Target, a phospholipase from Bowmanella (the sequence may be one domain of it): MRALVVSILMLVSYGLHGQEHRLYQSLVFQHNNSELPYRVLFPEHFDPHKRYPLILFLHGAGERGSDNSLQLTHGATLFAEDKVRANYPAIVIFPQAPKAQYWANVKLDRSTQPLTAVFSANPKPTEALAATIALMEEWSARPYVDKTRVYAGGLSMGGMGTLELLYHKPAMFAAALVICGAGDAALTSQYRKGMPVWLFHGEQDQVVSPAYTQTMYEAIRRSGGQAKVTWYPEVGHNSWNPAFAEPDLLAWLFSHTLPAKGAVQEQ
Starting binder, a nanobody: QVQLVESGGGLVQPRGSLRLSCAASGFTVSEAYMSWYRQAPGKEREMVSTIFPASDRKNYSDSVKGRFTISRDNAKNTVYLHMNSLKPEDTAVYYCNAHYRRLFPWGQGTQVTVSS

Co-folded model of the target and the binder:
């Protein structure tokens, strides 16, 4: 009686975040000789005869690990809110990168503050990003996924990973959200023409310089993409908080679609 | 070869003024995101002021807002930091930084010392 009551009270006392995180199913994806833990949210009234948008969201460096839980720390609650699930039904995937890996193939020099990023020409995906690409290929092939509405997003390390994904999979994503990230401006010539990208950055960010977002904003536009940028003048390296609060975030994201054959023609 | 060279640092009395200069070579300052940073002894390097390419949009840290002004002279390919109402806590090495496409150079820094 007392142990059962404590268990029930602990579930109730976890608050909205714990309750909303519980809606995400825990799964593990096998790719080559590695495992990729991930969490998946289904639409509230999931109907396998409908076709739903698919959203990939990439966490920051602090959420790396193997517990298949920490990656939900930032952003997962947004998609699980009752009004969001009612107005924007979607399948949402949060993979977790191992502690020793990064999403983007980038060398980081943290001896400067903010950090200095060194990008490779023609990068190969990291093991974690390669597994994530394979995971998204598998999920996008399901009959209840709308291949014209596959989206990517990420924050910090995950923002860097998102920008590199647009190079590796130029035909897969209809739009992207990039929060306090960094990328190689030279890769944008390989992005899909007209690629919509909404970038966000805190101007006081002492971890990842806002200059990286300015550079990518300009490079995407110069290469024929549809870049949008939002600056937060008083925000540091937590711009995902105001970004997730943007009133038009999901309306903007879901307004973008691929041509019917674009999602199956991969390069 | 890209390069940033800071100058104009020195010793100044409290409530005094200084103008720092950051001369750029190898790229055009009007096309770059240009920044001033500073590092006081025992502290991390912090952003002081930034100026965006093309739009002249400017930002300042709370500690210098209203006292410092960033500006750009495209003809001289130079960025300035006009420092007024200087305080002892403004004592630091001041660094110029640029973000231009794939180039992220730093200057060597210039010392500003505000006497107590």
């Amino acid at each position: 009686m007392r142990a059962l009551v404590v268990s029930i009270l602990m579930l109730v006392s976890y608050g909205l975040h714990g309750q909303e995180h519980r809606l995400y199913q825990s799964l593990v994806f096998q790719h080559n000789n590695s495992e990729l833990p991930y969490r998946v949210l289904f639409p509230e009234h999931f109907d396998p005869h409908k076709r739903y948008p698919l959203i990939l969201f990439l966490h920051g460096a602090g959420e790396r690990g193997s517990d298949n839980s920490l990656q939900l720390t930032h952003g997962a609650t947004l998609f699980a809110e009752d009004k969001v699930r009612a107005n924007y039904p979607a399948i949402v995937i949060f993979p977790q990168a191992p502690k020793a890996q990064y999403w983007a193939n980038v060398k980081l020099d943290r001896s400067t503050q903010p950090l200095t990023a060194v990008f490779s020409a023609n990068p190969k995906p990291t093991e974690a990003l390669a597994a994530t690409i394979a995971l998204m290929e598998e999920w996008s092939a399901r009959p209840y996924v709308d291949k014209t509405r596959v989206y990517a997003g990420g924050l910090s390390m995950g923002g860097m990973g998102t920008l590199e994904l647009l190079y590796h999979k130029p035909a897969m994503f209809a739009a992207a959200l990039v929060i306090c990230g960094a990328g190689d401006a030279a890769l944008t010539s390989q992005y899909r023409k007209g690629m919509p990208v909404w970038l966000f950055h805190g101007e006081q960010d002492q971890v990842v310089s806002p200059a990286y977002t300015q550079t990518m904003y300009e490079a995407i536009r110069r290469s024929g993409g549809q870049a949008k940028v939002t600056w937060y003048p008083e925000v540091g390296h937590n711009s995902w908080n105001p970004a997730f609060a943007e009133p038009d975030l999901l309306a903007w994201l879901f307004s973008h679609t691929l041509p019917a054959k674009g999602a199956v023609q991969e390069q | 070869q890209v390069q940033l060279v800071e100058s104009g640092g020195g010793l100044v009395q409290p409530r005094g003024s200084l103008r720092l200069s950051c001369a750029a070579s190898g790229f055009t300052v009007s096309e770059a995101y240009m920044s001033w940073y500073r590092q006081a002894p025992g502290k991390e390097r912090e952003m002081v002021s930034t100026i965006f390419p093309a739009s002249d949009r400017k930002n300042y840290s709370d500690s210098v807002k209203g006292r410092f002004t960033i500006s750009r002279d495209n003809a001289k390919n130079t960025v300035y930091l006009h420092m007024n109402s200087l305080k002892p806590e403004d004592t630091a090495v001041y660094y110029c930084n640029a973000h231009y496409r794939r180039l992220f150079p730093w200057g060597q820094g210039t010392q500003v010392t505000v006497s107590s």

Phospholipases are enzymes that hydrolyze phospholipids. The starting binder was a single antibody domain of 116 residues, numbered here sequentially along the chain rather than by an antibody scheme. Every structure and every binding outcome described below was computed; none was measured in the laboratory.

The site on the target combined a helix with the loops and strands around it. The helix ran through P210, A211, Y212, Q214, T215, E218 and R222. Beside it lay a loop carrying E203 and Q204, a strand residue, W231, and the nearby P233. On another side were the 110–114 loop, the strand residues T116 and A117, and a short stretch from D184 to A186. The surface was therefore mixed: greasy patches at P210, A211 and W231, an acidic group at E203, a basic one at R222, and polar groups between them.

In the starting model, all three complementarity-determining loops (CDRs) of the binder took part. In CDR1, Y33 lay against the target's A211 and Q214. In CDR2, F52 covered E203, Q214 and W231, P53 touched Q214, R57 formed a salt bridge with E203, and N59 hydrogen-bonded to the same glutamate. In CDR3, H99 rested on A211 and Y212, R102 paired with D184, and F104 met Y212. The framework residue Y37 added a contact with P114. Each trial below was compared with the incumbent, the best design at that point.

**Trial 1: F104→H**

The first mutation replaced a phenylalanine near the end of CDR3. F104 had a single neighbor on the target, the helix residue Y212, against which its ring was packed.

In the F104→H variant, the predicted bond with the target was stronger than in the starting design, and the mutation was carried forward. H104 kept the contact with Y212 and gained no other. A plausible reason is that histidine, a polar aromatic residue, suited the neighborhood of a tyrosine hydroxyl better than a purely hydrophobic ring did.

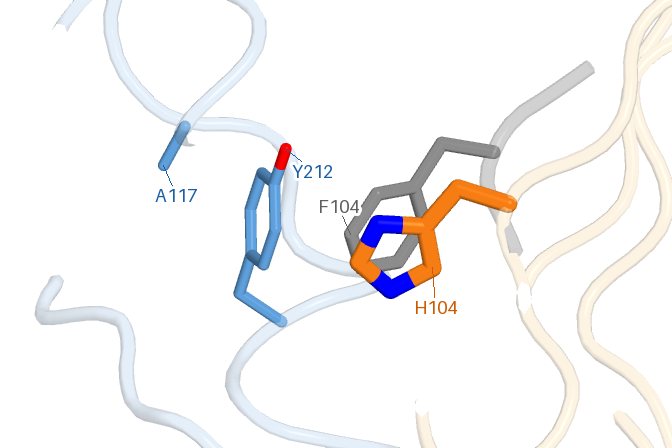
F104→H in close-up, with the old side chain in gray, the new one in orange and the target's A117 and Y212 in blue. Throughout, dashed lines are the polar contacts of just the one model drawn; a bond that most other predictions lack is treated as absent in the text.

**Trial 2: Y33→F**

The second mutation removed only a hydroxyl group, from Y33 in CDR1. In the incumbent, this tyrosine packed against P210, A211 and Q214 at the start of the target's helix, and its hydroxyl had no modelled hydrogen bond to the target.

For binding to the target, Y33→F was predicted to be highly beneficial, and it joined the incumbent. F33 touched the same three residues, while the framework residue M47 gained a contact with P114. The likely reason is that a hydroxyl without a partner is costly to bury beside nonpolar groups such as P210 and A211, and phenylalanine avoids that cost.

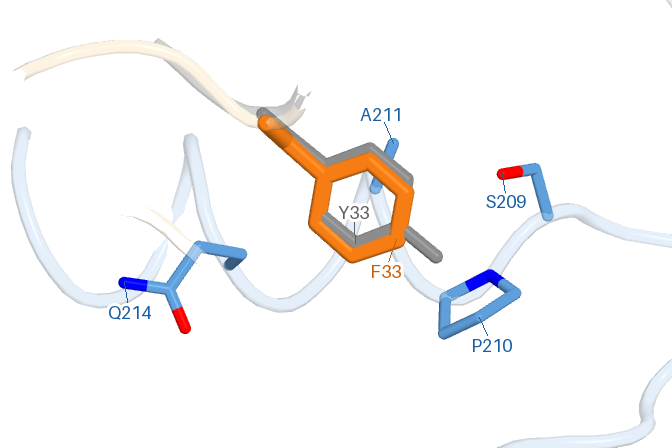
Y33→F in close-up, with the target's S209, P210, A211 and Q214.

**Trial 3: F52→K/K58→T**

Two CDR2 mutations were made together. F52 lay over E203, Q214 and W231. K58, further along the loop, made only a glancing contact with E203.

F52→K/K58→T within the binding region was predicted to favor binding to the target, and the pair was carried forward. K52 stayed against E203 and W231 and added a salt bridge to E203, but it gave up Q214. T58 had no lasting contact, and R57 lost its packing on W231. The new charge pairing with E203 may explain the gain, although the two mutations were not separated here and their shares remain unknown.

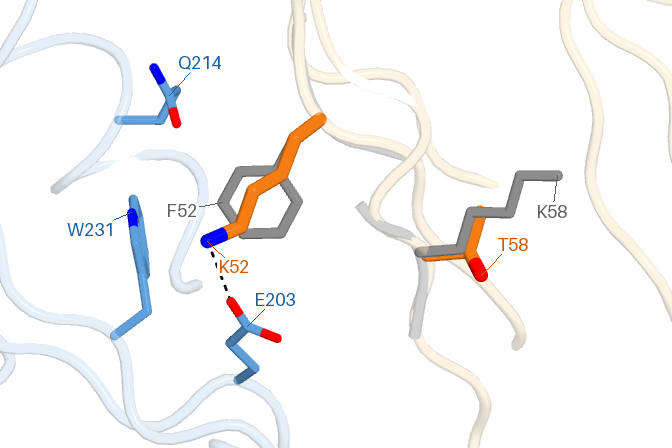
F52→K/K58→T in close-up, with the target's E203, Q214 and W231.

**Trial 4: P53→L/R101→S**

This trial joined a CDR2 mutation to one in CDR3. P53 rested on Q214 of the helix. R101 packed against R222 further along the same helix, even though both residues carry a positive charge.

The predicted binding call for P53→L/R101→S against the target was a loss, and the incumbent was kept. L53 held Q214 and reached E218 as well, whereas S101 only grazed A185 and T215. The loss of the arginine's packing on R222 is a possible cause, but the pair alone could not show which mutation did the harm.

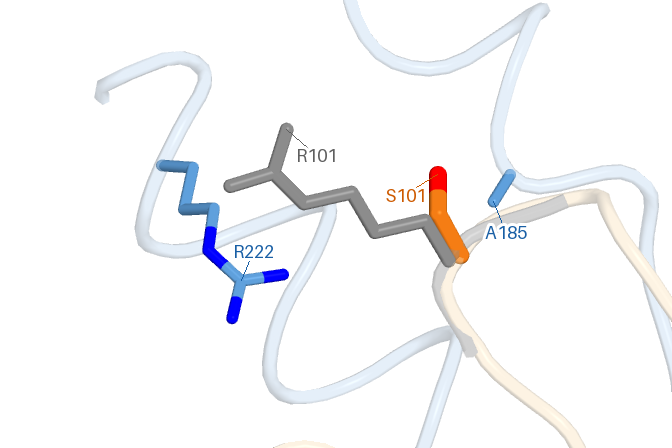
R101→S, one of the two mutations of this trial, in close-up, with the target's A185 and R222.

**Trial 5: R101→G**

Here R101 was changed alone, to glycine, the residue with no side chain. The arginine still lay against R222 in the incumbent, with the two like charges close together.

In the R101→G variant, the predicted bond with the target was weaker than in the incumbent, which therefore stood. G101 had only slight contact with A185 and T215, and the packing on R222 was gone. The inference is that the bulk of the arginine was worth more than relief from the like charge. This made R101→S a more likely contributor to the previous loss, without proving it.

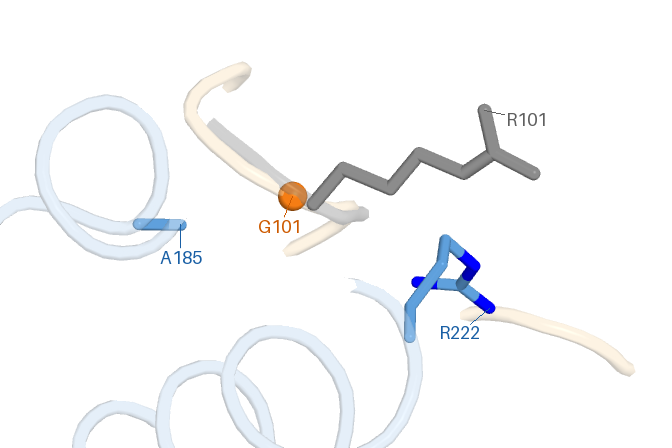
R101→G in close-up, with the target's A185 and R222.

**Trial 6: K52→L**

The next mutation returned to CDR2 and to the lysine introduced at position 52. K52 packed on E203 and W231 and formed a salt bridge with E203.

For binding to the target, K52→L was predicted to be strongly detrimental, and it was not adopted. L52 kept its contact with W231 but lost both the packing on E203 and the salt bridge. Leucine is hydrophobic and cannot pair with an acid, which probably accounts for the fall.

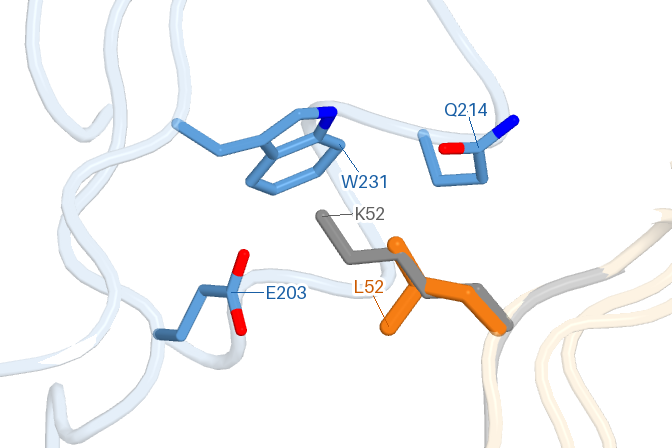
K52→L in close-up, with the target's E203, Q214 and W231.

**Trial 7: N59→K**

N59, also in CDR2, packed on E203 and hydrogen-bonded to both E203 and Q204. The mutation put a long, positively charged lysine in its place.

N59→K within the binding region was predicted to disfavor binding to the target strongly, and the incumbent was retained. The modelled contacts of K59 looked ample: it packed on E203 and P233, hydrogen-bonded to the backbone of P233 and formed a salt bridge with E234. The hydrogen bonds to E203 and Q204 were lost, which may have mattered more, but the contacts do not account for so large a drop.

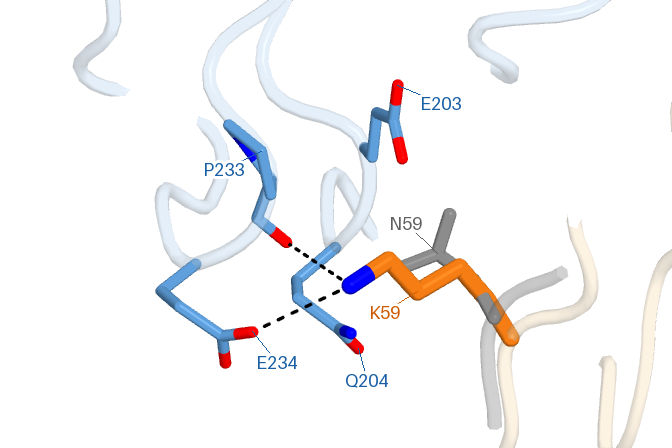
N59→K in close-up, with the target's E203, Q204, P233 and E234.

**Trial 8: N59→K/H99→N**

The same lysine was now combined with a mutation in CDR3. N59 made the hydrogen bonds just described, and H99 packed on A211 and Y212.

The predicted binding call for N59→K/H99→N against the target was a large loss, and neither mutation was kept. The model gave no reliable placement for this variant, so its new contacts cannot be described. N59→K had already been predicted to do great harm alone, and the share of H99→N stayed unknown.

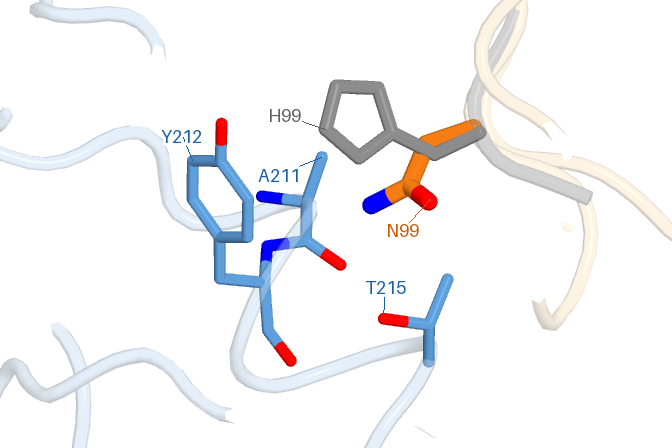
H99→N in close-up, with the variant laid onto the earlier design's pose and the target's A211, Y212 and T215.

**Trial 9: Y100→F**

Y100 sat in CDR3 between H99 and R101, yet it did little at the interface beyond a marginal contact with T215. The mutation removed its hydroxyl, as at position 33.

In the Y100→F variant, the predicted bond with the target was about as strong as in the incumbent, which was left unchanged. F100 had no lasting contact with the target. A side chain so little engaged probably had little to lose.

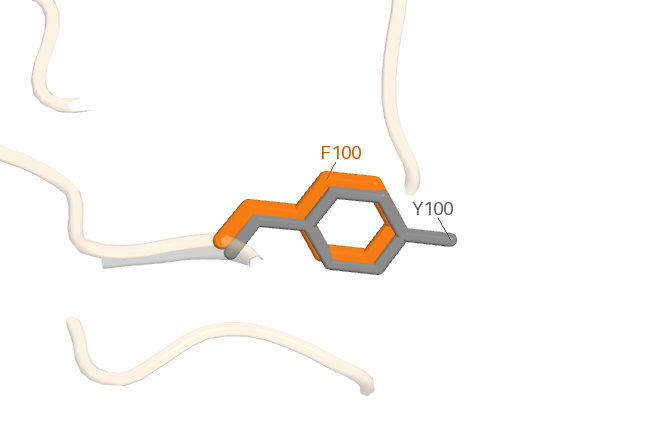
Y100→F in close-up, with no target residue near enough to be drawn.

**Trial 10: R101→K**

This mutation exchanged one positive residue for another. R101 packed on R222, its like-charged neighbor on the helix.

For binding to the target, R101→K was predicted to be detrimental, and the arginine stayed. K101 remained close to R222 but no longer packed on it. The repulsion was thus kept while the contact was lost, a likely reason for the result and one consistent with the glycine variant.

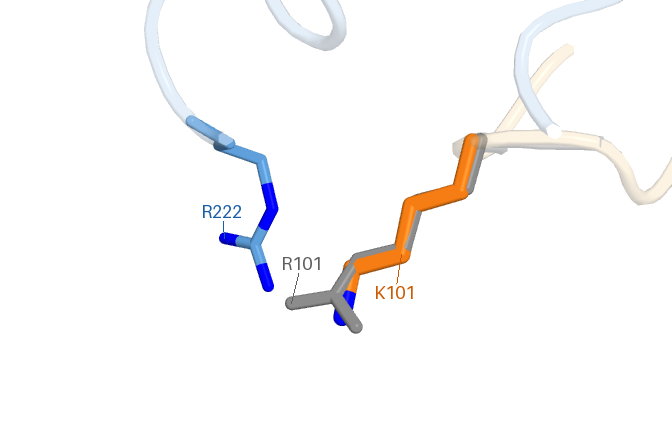
R101→K in close-up, with the target's R222.

**Trial 11: H104→Q**

Position 104 was revisited. The histidine introduced there packed on Y212 and made no modelled hydrogen bond.

H104→Q within the binding region was predicted to favor binding to the target, and Q104 entered the incumbent. The glutamine still packed on Y212, and it also hydrogen-bonded to Y212 and to the backbone of A117, a strand residue. These two polar contacts are the probable source of the gain.

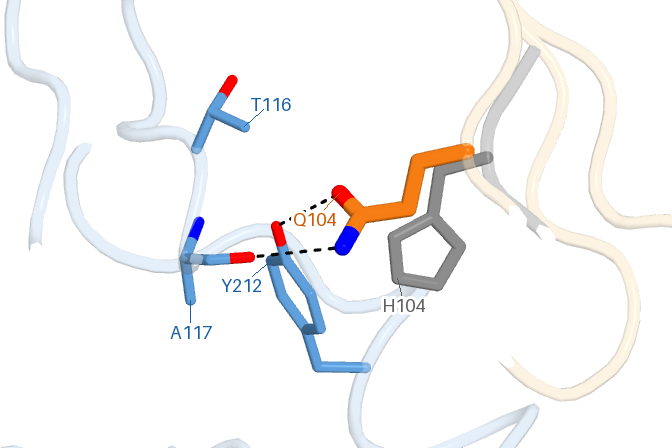
H104→Q in close-up, with the target's T116, A117 and Y212.

**Trial 12: N59→I**

N59, hydrogen-bonded to E203 and Q204, was next replaced by isoleucine, which is hydrophobic and uncharged.

The predicted binding call for N59→I against the target was a loss, and the asparagine was retained. I59 packed on E203 but made neither hydrogen bond. Since the lysine variant had also lost both bonds, they are the likeliest reason that asparagine was preferred.

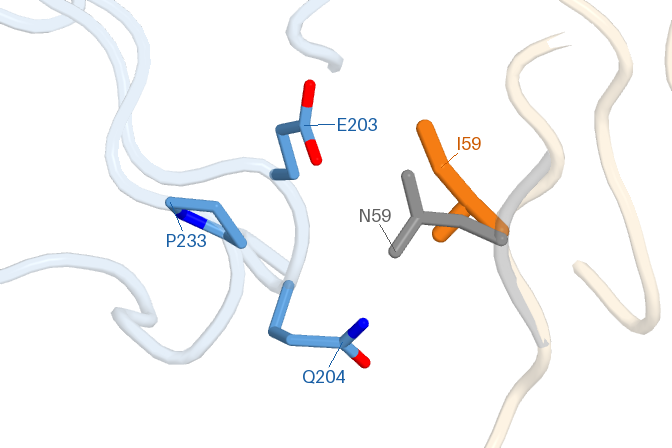
N59→I in close-up, with the target's E203, Q204 and P233.

**Trial 13: Y100→V**

Y100 had no lasting contact with the target in the current incumbent. The mutation replaced its large aromatic ring with a small aliphatic side chain.

In the Y100→V variant, the predicted bond with the target was much the same as in the incumbent, which stayed in place. V100 touched T215 only marginally. As with phenylalanine, the likely explanation is that this side chain lay outside the working interface.

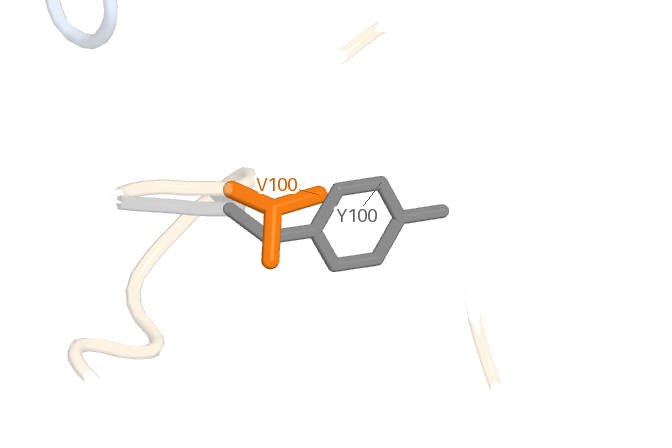
Y100→V in close-up, with no target residue near enough to be drawn.

**Trial 14: Q104→I**

Q104 packed on Y212 and hydrogen-bonded to Y212 and to the backbone of A117. Isoleucine could offer only hydrophobic contact in its place.

For binding to the target, Q104→I was predicted to be detrimental, and the glutamine was kept. I104 still packed on Y212, but both hydrogen bonds disappeared, which is the likely reason. Contacts elsewhere shifted too: R45 lost its backbone hydrogen bonds with S111 and Q113 and its packing on T112, while M47 and N59 gained some contacts.

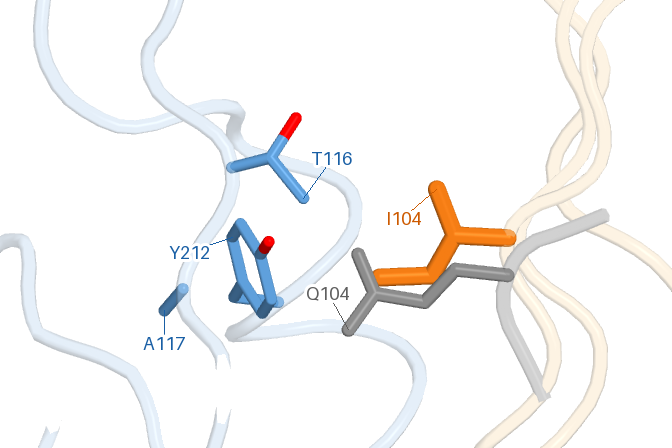
Q104→I in close-up, with the target's T116, A117 and Y212.

**Trial 15: F33→W**

The phenylalanine in CDR1, packed on P210, A211 and Q214, was enlarged to tryptophan.

F33→W within the binding region was predicted to disfavor binding to the target, and it was set aside. W33 kept all three contacts and added W231, but the hydrogen bond between N59 and Q204 was lost. The larger ring may have disturbed its surroundings by more than its extra contact repaid.

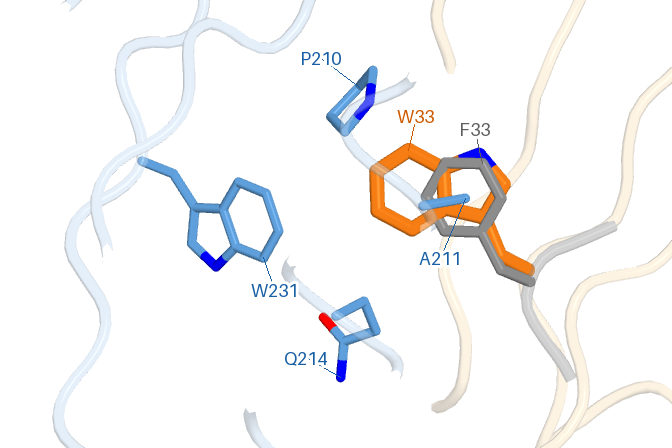
F33→W in close-up, with the target's P210, A211, Q214 and W231.

**Trial 16: F33→K**

At the same position, where F33 packed on P210, A211 and Q214, the mutation introduced a flexible, charged side chain.

The predicted binding call for F33→K against the target was a large loss, and the phenylalanine stayed. No trustworthy pose emerged, so the contacts of K33 are unknown. A positive charge is poorly suited to a patch containing P210 and A211, which offers a reasonable explanation.

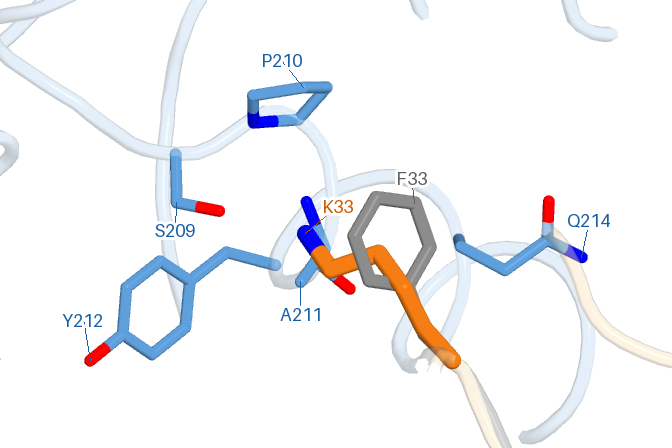
F33→K in close-up, with the variant laid onto the earlier design's pose and the target's S209, P210, A211, Y212 and Q214.

**Trial 17: K52→L**

This mutation had been tried before, when position 104 was still histidine; now it was Q104. K52 again packed on E203 and W231 and held its salt bridge with E203.

In the K52→L variant, the predicted bond with the target was weaker than in the incumbent, though the drop was less severe than before. L52 kept only W231. Loss of the charge pairing with E203 again seems the likely cause; the contacts do not explain why the penalty was smaller.

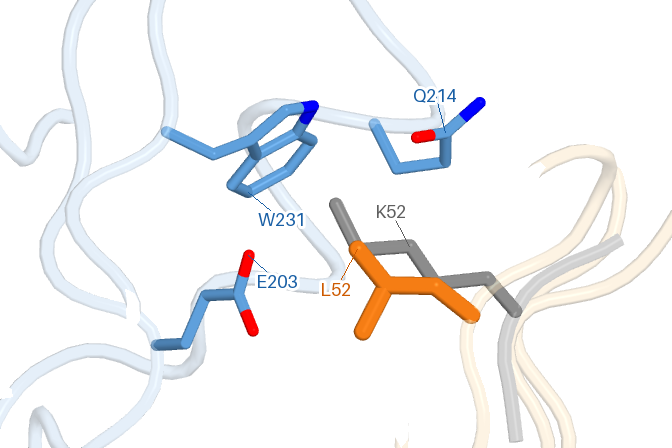
K52→L in the later design, in close-up, with the target's E203, Q214 and W231.

**The final design and what the target favored**

The best design overall was the incumbent set by H104→Q. It differed from the start by Y33→F, F52→K, K58→T and F104→Q, and was predicted to bind far better: QVQLVESGGGLVQPRGSLRLSCAASGFTVSEAFMSWYRQAPGKEREMVSTIKPASDRTNYSDSVKGRFTISRDNAKNTVYLHMNSLKPEDTAVYYCNAHYRRLQPWGQGTQVTVSS

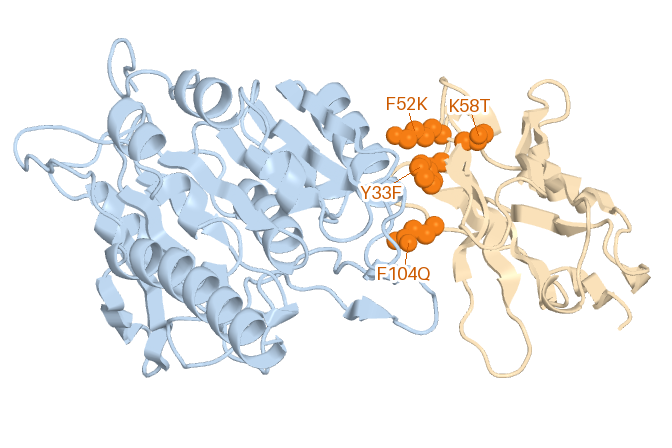
The whole final complex, with the target in pale blue, the binder in pale orange and the side chains that differ from the start as orange spheres.

Taken together, the predictions favored a binder that matched each part of this mixed surface separately. Against P210, A211 and Q214, position 33 needed a flat, nonpolar ring of phenylalanine's size; a hydroxyl, a larger ring and a positive charge were all predicted to be worse. Near E203, position 52 favored a lysine over a leucine in both backgrounds, whereas the step from phenylalanine was tested only together with K58→T. Position 59 called for a small polar side chain able to hydrogen-bond to E203 and Q204, and neither added charge nor added grease replaced it.

Beside Y212 and A117, position 104 favored a polar side chain, best of all the hydrogen-bonding glutamine. At position 101, arginine was worth keeping for its packing on R222 despite the like charges, since glycine and lysine both lost that contact and were predicted to bind less well. Position 100 tolerated change and offered little to gain from the substitutions tried. H99 and P53 were altered only alongside other mutations, so their own importance remains open.